The starting design is an antibody Fv modelled against a Rho termination factor-like protein from Phyllobacteriaceae, possibly a single domain of it. It sits on a mostly helical surface near the C-terminal end of the target sequence, with all three heavy-chain CDRs in contact and the light chain contributing mainly through CDR-L1.

Target: MKVTNISKALQGVNGKSGRVFIRPGDTKEVEFDDVGLNQAKRLTKLLSIEKGDAGAAPEGGGVKTAAEVLAMADNSDIPFMSFKSAASKLLGERTPAKKDEIVTALMELATNP

Starting design: VH: QVQLQQSGPELVRPGVSVKISCKGSGYTSRLSLIHWVKQSHAKSLEWIGVFNMYDGKINYNQKFKGRATMTVDKSSSTAYMELARLTSEDSAIYYCARFDVDTERAEAYWYWGQGTSVTVSS VL: DIVLTQSPASLAVSLGQRATISCRASESVLLNGKSQLNWFQQKPGQPPKLLISAVSNLESGVPARFIGSGSGTDFSLNIHPVEEDDTAMYFCQQSTFFTMTFGGGTKLEIK

This is the structural model for those sequences.
Amino acid sequence: MKVTNISKALQGVNGKSGRVFIRPGDTKEVEFDDVGLNQAKRLTKLLSIEKGDAGAAPEGGGVKTAAEVLAMADNSDIPFMSFKSAASKLLGERTPAKKDEIVTALMELATNP
Amino acid sequence: QVQLQQSGPELVRPGVSVKISCKGSGYTSRLSLIHWVKQSHAKSLEWIGVFNMYDGKINYNQKFKGRATMTVDKSSSTAYMELARLTSEDSAIYYCARFDVDTERAEAYWYWGQGTSVTVSS
Amino acid sequence: DIVLTQSPASLAVSLGQRATISCRASESVLLNGKSQLNWFQQKPGQPPKLLISAVSNLESGVPARFIGSGSGTDFSLNIHPVEEDDTAMYFCQQSTFFTMTFGGGTKLEIK
């Protein structure tokens, strides 16, 4: 199960192997028994719990390459804000506001695949 | 496989210009960069500049700014680099290199031309 | 401007032995947790060819005997075992948003 702390404070959940602490905005993989899962489910305003959904870890894993993000720009089914969010994970604080400028920045980044 | 075909060898006098062509397939991709690179007979590589096919912007190495002019003719899929006021120090092999982003495969590729020899002789 | 300093300028290695080529950057080439340092091979009479991207990622079709490593400002290319076909110039290279920078090159010869 993937557990994301959507609150502004440190949260703890009871996994099979012990208590797991999750920092604000972080996602961790937690194995639950039935009791631990039920306890975690009661905290729906503080935690987001997903199973089998391949949601990417925010900062550490599943980051798309520059070429993969550029492919999103050509896909009309993908909203601009989804494209910009993916781009900002690669470009950081330098992420431009305009689509064309984001594309140019990603092209330069992609030269180092 | 894409290949870039550059124009043939040039033997020129000092003070003139040379214009090198680089013809390739696939200039239909909007997400392409065209680089030009100089390789002297000391084998060192020196970047001349880049033409961004997406936004039409050009960035030159400061050493070549004002002497190098990069253009693209999209109808013929041909890139050009013109170098003015040649001296013996400009005798070199000049490469075009194309960087393409293939959005269908989500991959990026480099393609290099075969090089164009320029000899500046008195 | 980032300066890339390669050493040695020339290297002669016996078949089957190890070749080591160093590249030092004048400042950090780190972007989003990845060092933007590449290795190119240029065989005689051919244009340069990308071997390794982002320090250690082998390009398609490149043999596993090519090993890139390093961090911070110090990087290396190791070739082991060296084969006859490895006679070439080797360049480290980095790209920033608007420029390309190459090392001075290392000529590898097989004894």

Numbering runs sequentially along each chain. Binder residues are marked heavy or light, and the others belong to the target. All structures and effects described here are computed, and none has been confirmed by experiment.

At the outset, heavy L31, L33 and Y54 gather around the target's M107, with heavy Y54 also hydrogen-bonding to D100. CDR-H3 stretches from A67, L70 and D74 across to A110 and T111. Light L31 and F98 rest against L109 and E108, while light Q36 and N38 form hydrogen bonds with N112.

Trial 1 combines heavy Y54→I, light K34→L and light T96→Y, and the result is a predicted loss. The variant cannot be placed reliably on the target, so its contacts are unknown. Heavy Y54 lies against D100, V103 and M107 in the starting design, and isoleucine can supply neither its flat ring nor its hydrogen bond to D100. The two original light residues only graze P113 and E108. That makes the tyrosine the natural suspect, although the three mutations cannot be separated.

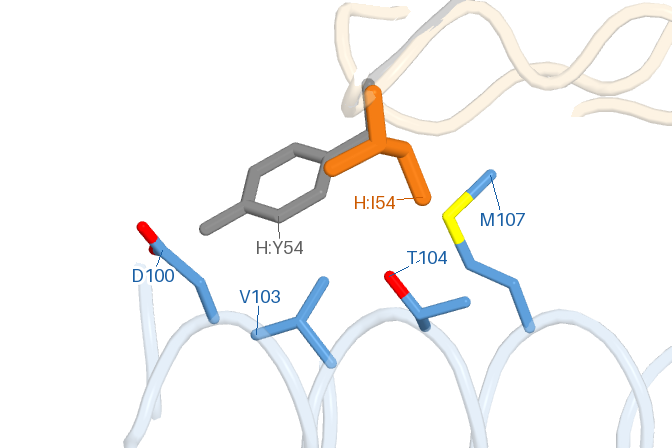
Heavy Y54→I laid onto the earlier pose near D100, V103 and M107, with the old side chain gray, the new one orange and target residues blue. Each close-up shows one of several predicted models, with close polar atoms joined by dashes; the text goes by what most predictions agree on, which may be fewer bonds.

Trial 2 pairs heavy L31→Y with light F97→G for a predicted gain. In CDR-H1, the tyrosine keeps the leucine's contacts with L70 and M107, adds V103 and D74, and hydrogen-bonds to D74. A ring tipped with a hydroxyl suits a hydrophobic patch that has an acid at its edge. In CDR-L3, light F97 only brushes R94 and E108, whereas the glycine bonds to E108 through its backbone. Either mutation could be responsible. Hydrogen bonds from heavy D55 to T104 and light N38 to N112 disappear, but this pair becomes the running best.

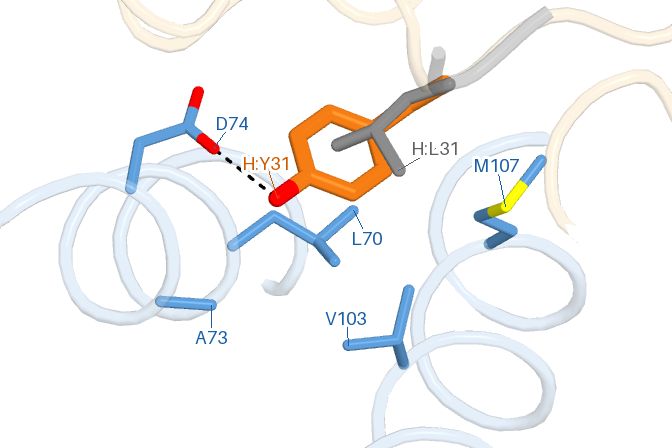
Heavy L31→Y among L70, D74, V103 and M107, with the old binder laid onto the new pose.

Trial 3 introduces heavy Y54→L, F99→M and E107→D, which together bring a large predicted loss. No dependable pose emerges. Two aromatic contacts are exchanged at once: heavy Y54 at D100, V103 and M107, and heavy F99 at A110 and T111. Heavy E107 has only a marginal contact with A67. Both aliphatic replacements for heavy Y54 have now appeared in losing variants, which suggests that the tyrosine matters without isolating it.

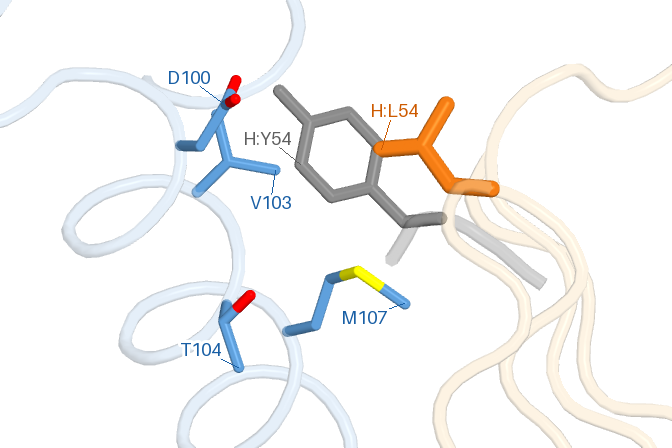
Heavy Y54→L laid onto the earlier pose beside D100, V103, T104 and M107.

In trial 4, light F98→G on its own gives a predicted loss. In the running best, this phenylalanine covers T104, M107 and E108, and the glycine makes no lasting contact. The neighbouring bond from light G97 to E108 goes too, and the return of the heavy D55 bond to T104 does not compensate. The ring probably both buries helix surface and steadies CDR-L3. Glycine is thus accommodated where it replaces a side chain that hardly engages the target, but is costly one position along.

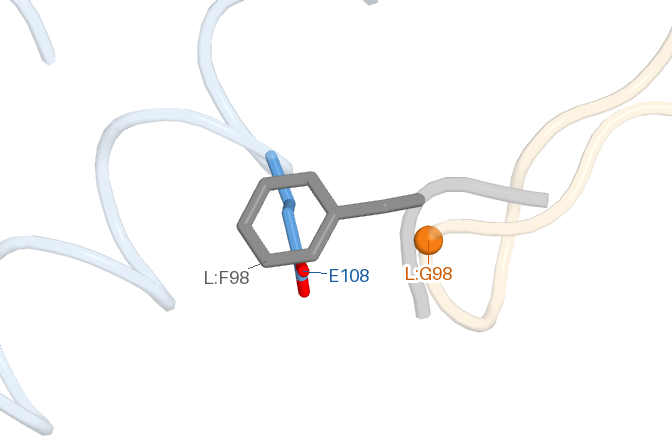
Light F98→G near E108, with the old binder laid onto the new pose.

Trial 5 makes light N32→Y and light S95→N, yielding a predicted gain. By this point light N32 only skims L90 and L109, while the larger tyrosine settles against L91 and A105. Light S95 scarcely reaches N112, but asparagine, with its longer reach and an amide that can donate and accept, hydrogen-bonds to both T111 and N112. Light N38 also recovers its bond to N112, and heavy W110 gains one to the backbone of T111. The added packing and the polar network are both plausible contributors, and both mutations are carried forward.

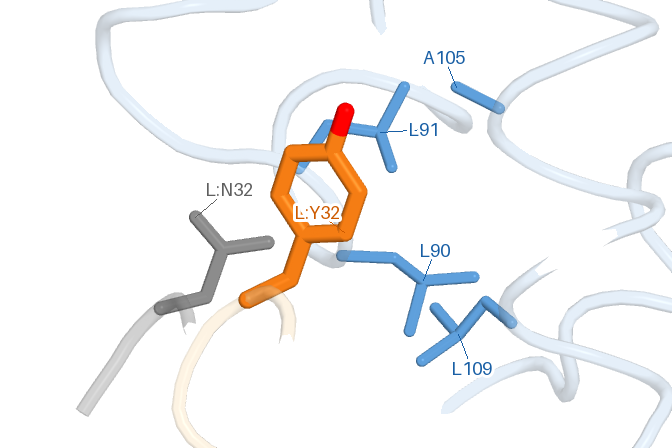
Light N32→Y beside L90, L91, A105 and L109.

Trial 6 tests heavy Y31→H alone, and the predicted loss is large. Histidine retains the hydrogen bond to D74 and the contact with M107, but no longer lies against L70, V103 or D74. The hydrogen bond is evidently not enough. The likely reason is that the smaller, more polar ring covers the hydrophobic patch poorly.

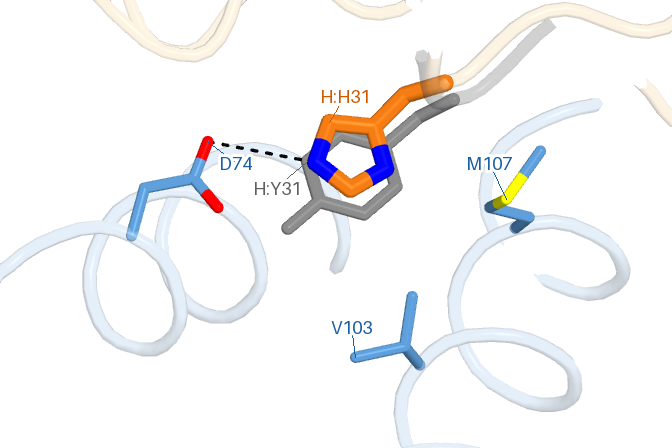
Heavy Y31→H near D74, V103 and M107, with the old binder laid onto the new pose.

Trial 7 groups heavy A108→L, light A54→L and light T96→S, and a large predicted loss follows. Both leucines make more contact than the alanines they replace, heavy L108 with A110 and P113, and light L54 with N112 and P113. The serine gives up a faint contact with E108. However, the pose moves, heavy W110 loses its bond to the T111 backbone, and light F98 leaves M107. Two bulkier side chains around P113 may push the binder out of place, though no single mutation can be blamed.

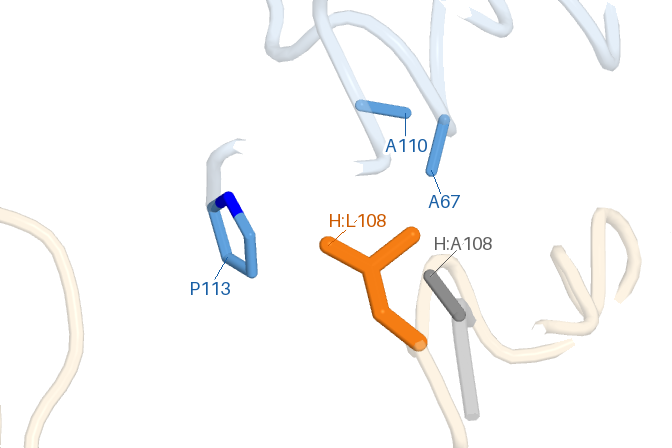
Heavy A108→L near A67, A110 and P113, with the old binder laid onto the new pose.

Trial 8, heavy Y31→R, produces a large predicted loss. Arginine might look like a good partner for D74, yet the complex has no trustworthy pose, so no salt bridge can be claimed. Taken with the histidine result, this suggests that the site needs a broad nonpolar surface against L70, V103 and M107, which a flexible, charged side chain supplies poorly.

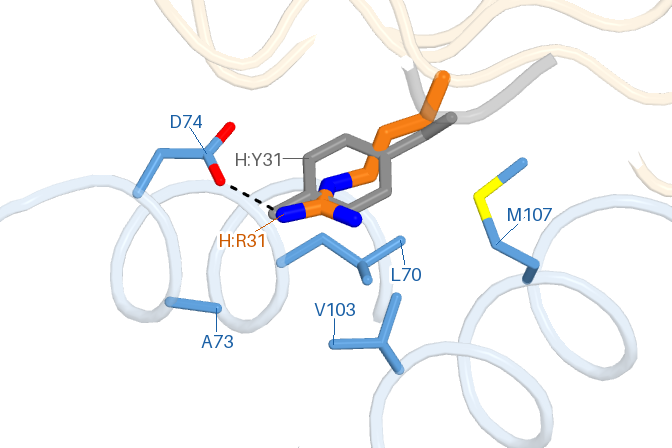
Heavy Y31→R with L70, A73, D74, V103 and M107.

Trial 9 is light Q36→F, a predicted gain. The glutamine in CDR-L1 touches only N112, whereas phenylalanine spans E108, L109 and N112. The pose adjusts, bringing light Y32 into contact and a hydrogen bond with E108, and light K34 against L109. The ring probably works by covering the leucine and the nonpolar parts of its polar neighbours. As this is the only change, the gain belongs to it, and light F36 joins the running best.

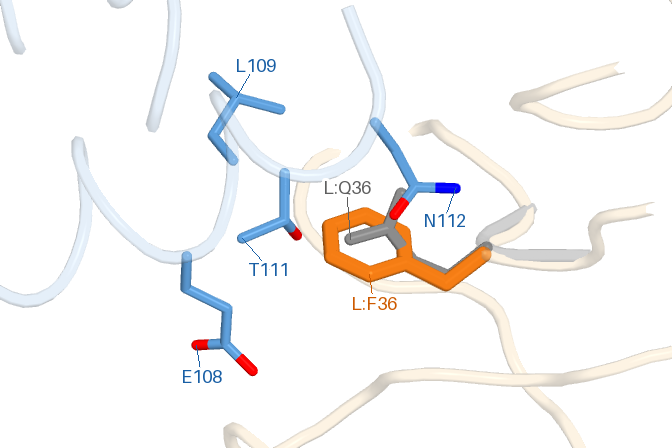
Light Q36→F at E108, L109, T111 and N112, with the old binder laid onto the new pose.

With light F36→I and light F98→P, trial 10 shows a large predicted loss. Neither new residue holds a steady contact, so the two rings' coverage of T104, M107, E108, L109 and N112 is gone. The binder shifts, light Y32 lets go of E108, and heavy W110 loses its backbone bond to T111. A few added heavy-chain contacts do not make up for this. Isoleucine and proline are nonpolar but probably too short here, and proline may also distort the loop.

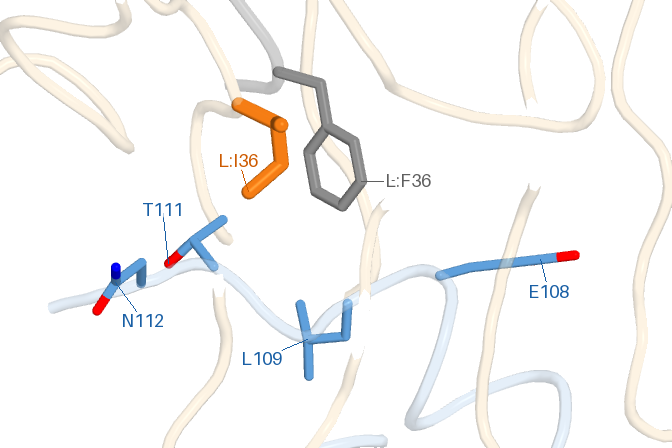
Light F36→I beside E108, L109, T111 and N112.

Trial 11 changes light F36→W and registers a predicted loss. Tryptophan still meets L109 and N112 but misses E108, and in the altered pose light Y32 loses both A105 and E108. Being aromatic is therefore not sufficient. Of the residues tried here, phenylalanine seems to have the best-fitting size and shape, with the double ring perhaps too bulky.

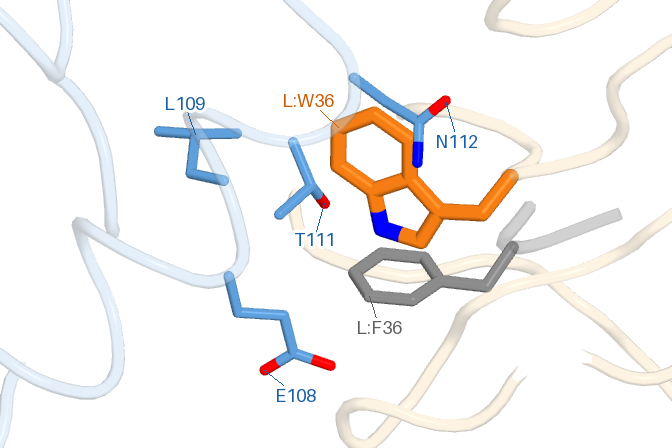
Light F36→W beside E108, L109, T111 and N112.

Trial 12 brings together heavy I34→T, heavy A108→P and light L31→F, and comes out as a predicted gain. Light L31 contacts only E108 in the running best, and phenylalanine extends that to A105 and L109. In CDR-H3, proline rests against A110 and P113, where alanine only brushes A67 and A110, and it may stiffen the loop as well. Heavy position 34 makes no consistent target contact with either residue. Light Y32 trades its A105 contact and E108 bond for contact with R94 and a bond to that residue's backbone, while heavy T103 loses its bond to D74. All three mutations are kept, with their individual shares unknown.

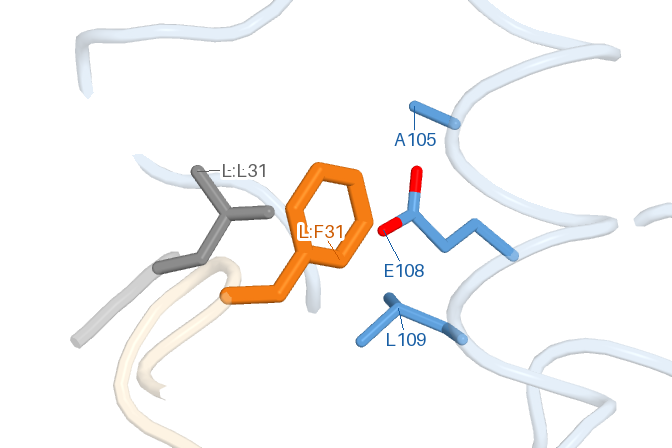
Light L31→F against A105, E108 and L109.

Trial 13 applies heavy N52→Q, light N95→K and light F98→L, at a large predicted loss. The glutamine, like the asparagine before it, only grazes M107, and the lysine still bonds to N112 and to T111, through the latter's backbone. The clearest change is at light L98, which keeps E108 but gives up T104 and M107. Heavy L33, V101 and P108 also lose their contacts with M107, L70 and A110, respectively. Thinner hydrophobic packing is a reasonable explanation and agrees with trial 4, although the other two mutations may contribute.

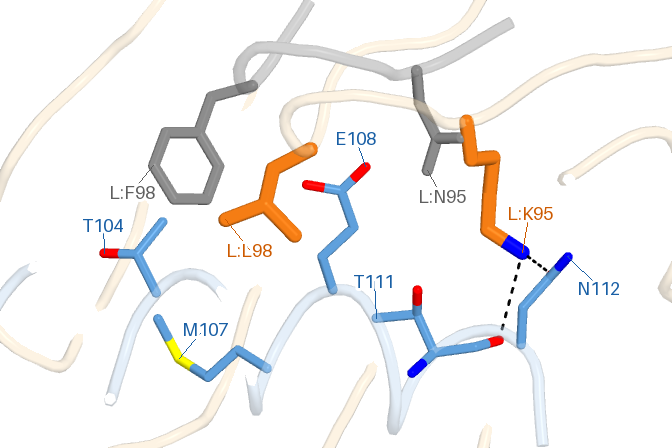
Light N95→K and light F98→L with T104, M107, E108, T111 and N112.

In trial 14, heavy P108→L leads to a predicted loss. Leucine keeps A110 and P113 and adds A67, heavy A106 also reaches A67, and heavy T103 regains its bond to D74. The contacts do not explain this outcome. Proline may help by restraining the shape of CDR-H3, or leucine may crowd the site, which would also fit trial 7.

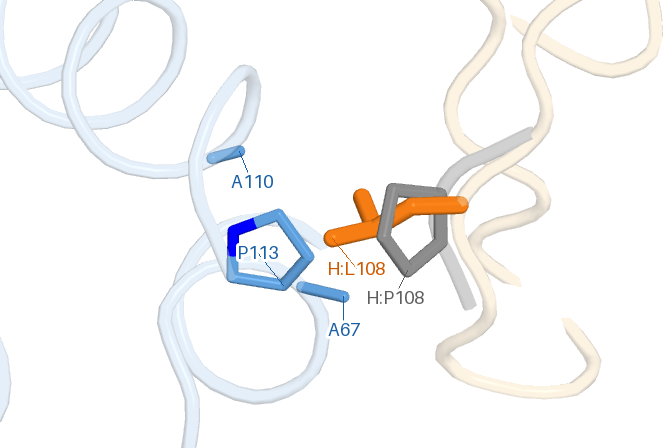
Heavy P108→L near A67, A110 and P113.

The best design overall is the one from trial 12, a large predicted gain over the start with a confidently modelled interface. It carries heavy L31→Y, I34→T and A108→P, together with light L31→F, N32→Y, Q36→F, S95→N and F97→G.

Final design: VH: QVQLQQSGPELVRPGVSVKISCKGSGYTSRYSLTHWVKQSHAKSLEWIGVFNMYDGKINYNQKFKGRATMTVDKSSSTAYMELARLTSEDSAIYYCARFDVDTERAEPYWYWGQGTSVTVSS VL: DIVLTQSPASLAVSLGQRATISCRASESVLFYGKSFLNWFQQKPGQPPKLLISAVSNLESGVPARFIGSGSGTDFSLNIHPVEEDDTAMYFCQQNTGFTMTFGGGTKLEIK

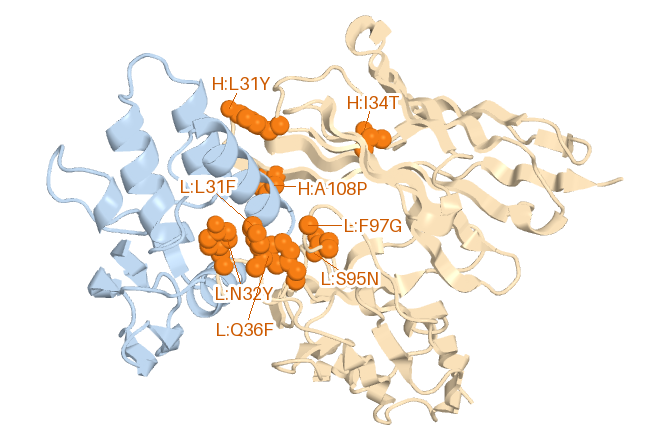
The whole final complex, with the target pale blue, the binder pale orange and the side chains that differ from the start as orange spheres.

For this target, the predictions favor aromatic rings laid over exposed helix surfaces, with hydrogen bonds at the margins. Around L70, V103 and M107, they favor tyrosine at heavy 31, which also reaches D74, and probably at heavy 54, which reaches D100. Along T104 to N112, they favor phenylalanine at light 36 and 98. Those two positions and heavy 31 have the support of single mutations, as does proline over leucine at heavy 108, beside A110 and P113.

Support from combined mutations extends to phenylalanine at light 31, tyrosine at light 32, glycine at light 97 and an amide at light 95 for T111 and N112. Heavy F99 and W110 also line the A110–T111 end of the site. The predictions disfavor histidine or arginine at heavy 31, smaller side chains in place of the central rings, tryptophan at light 36 and extra bulk near P113, even when that bulk adds contacts.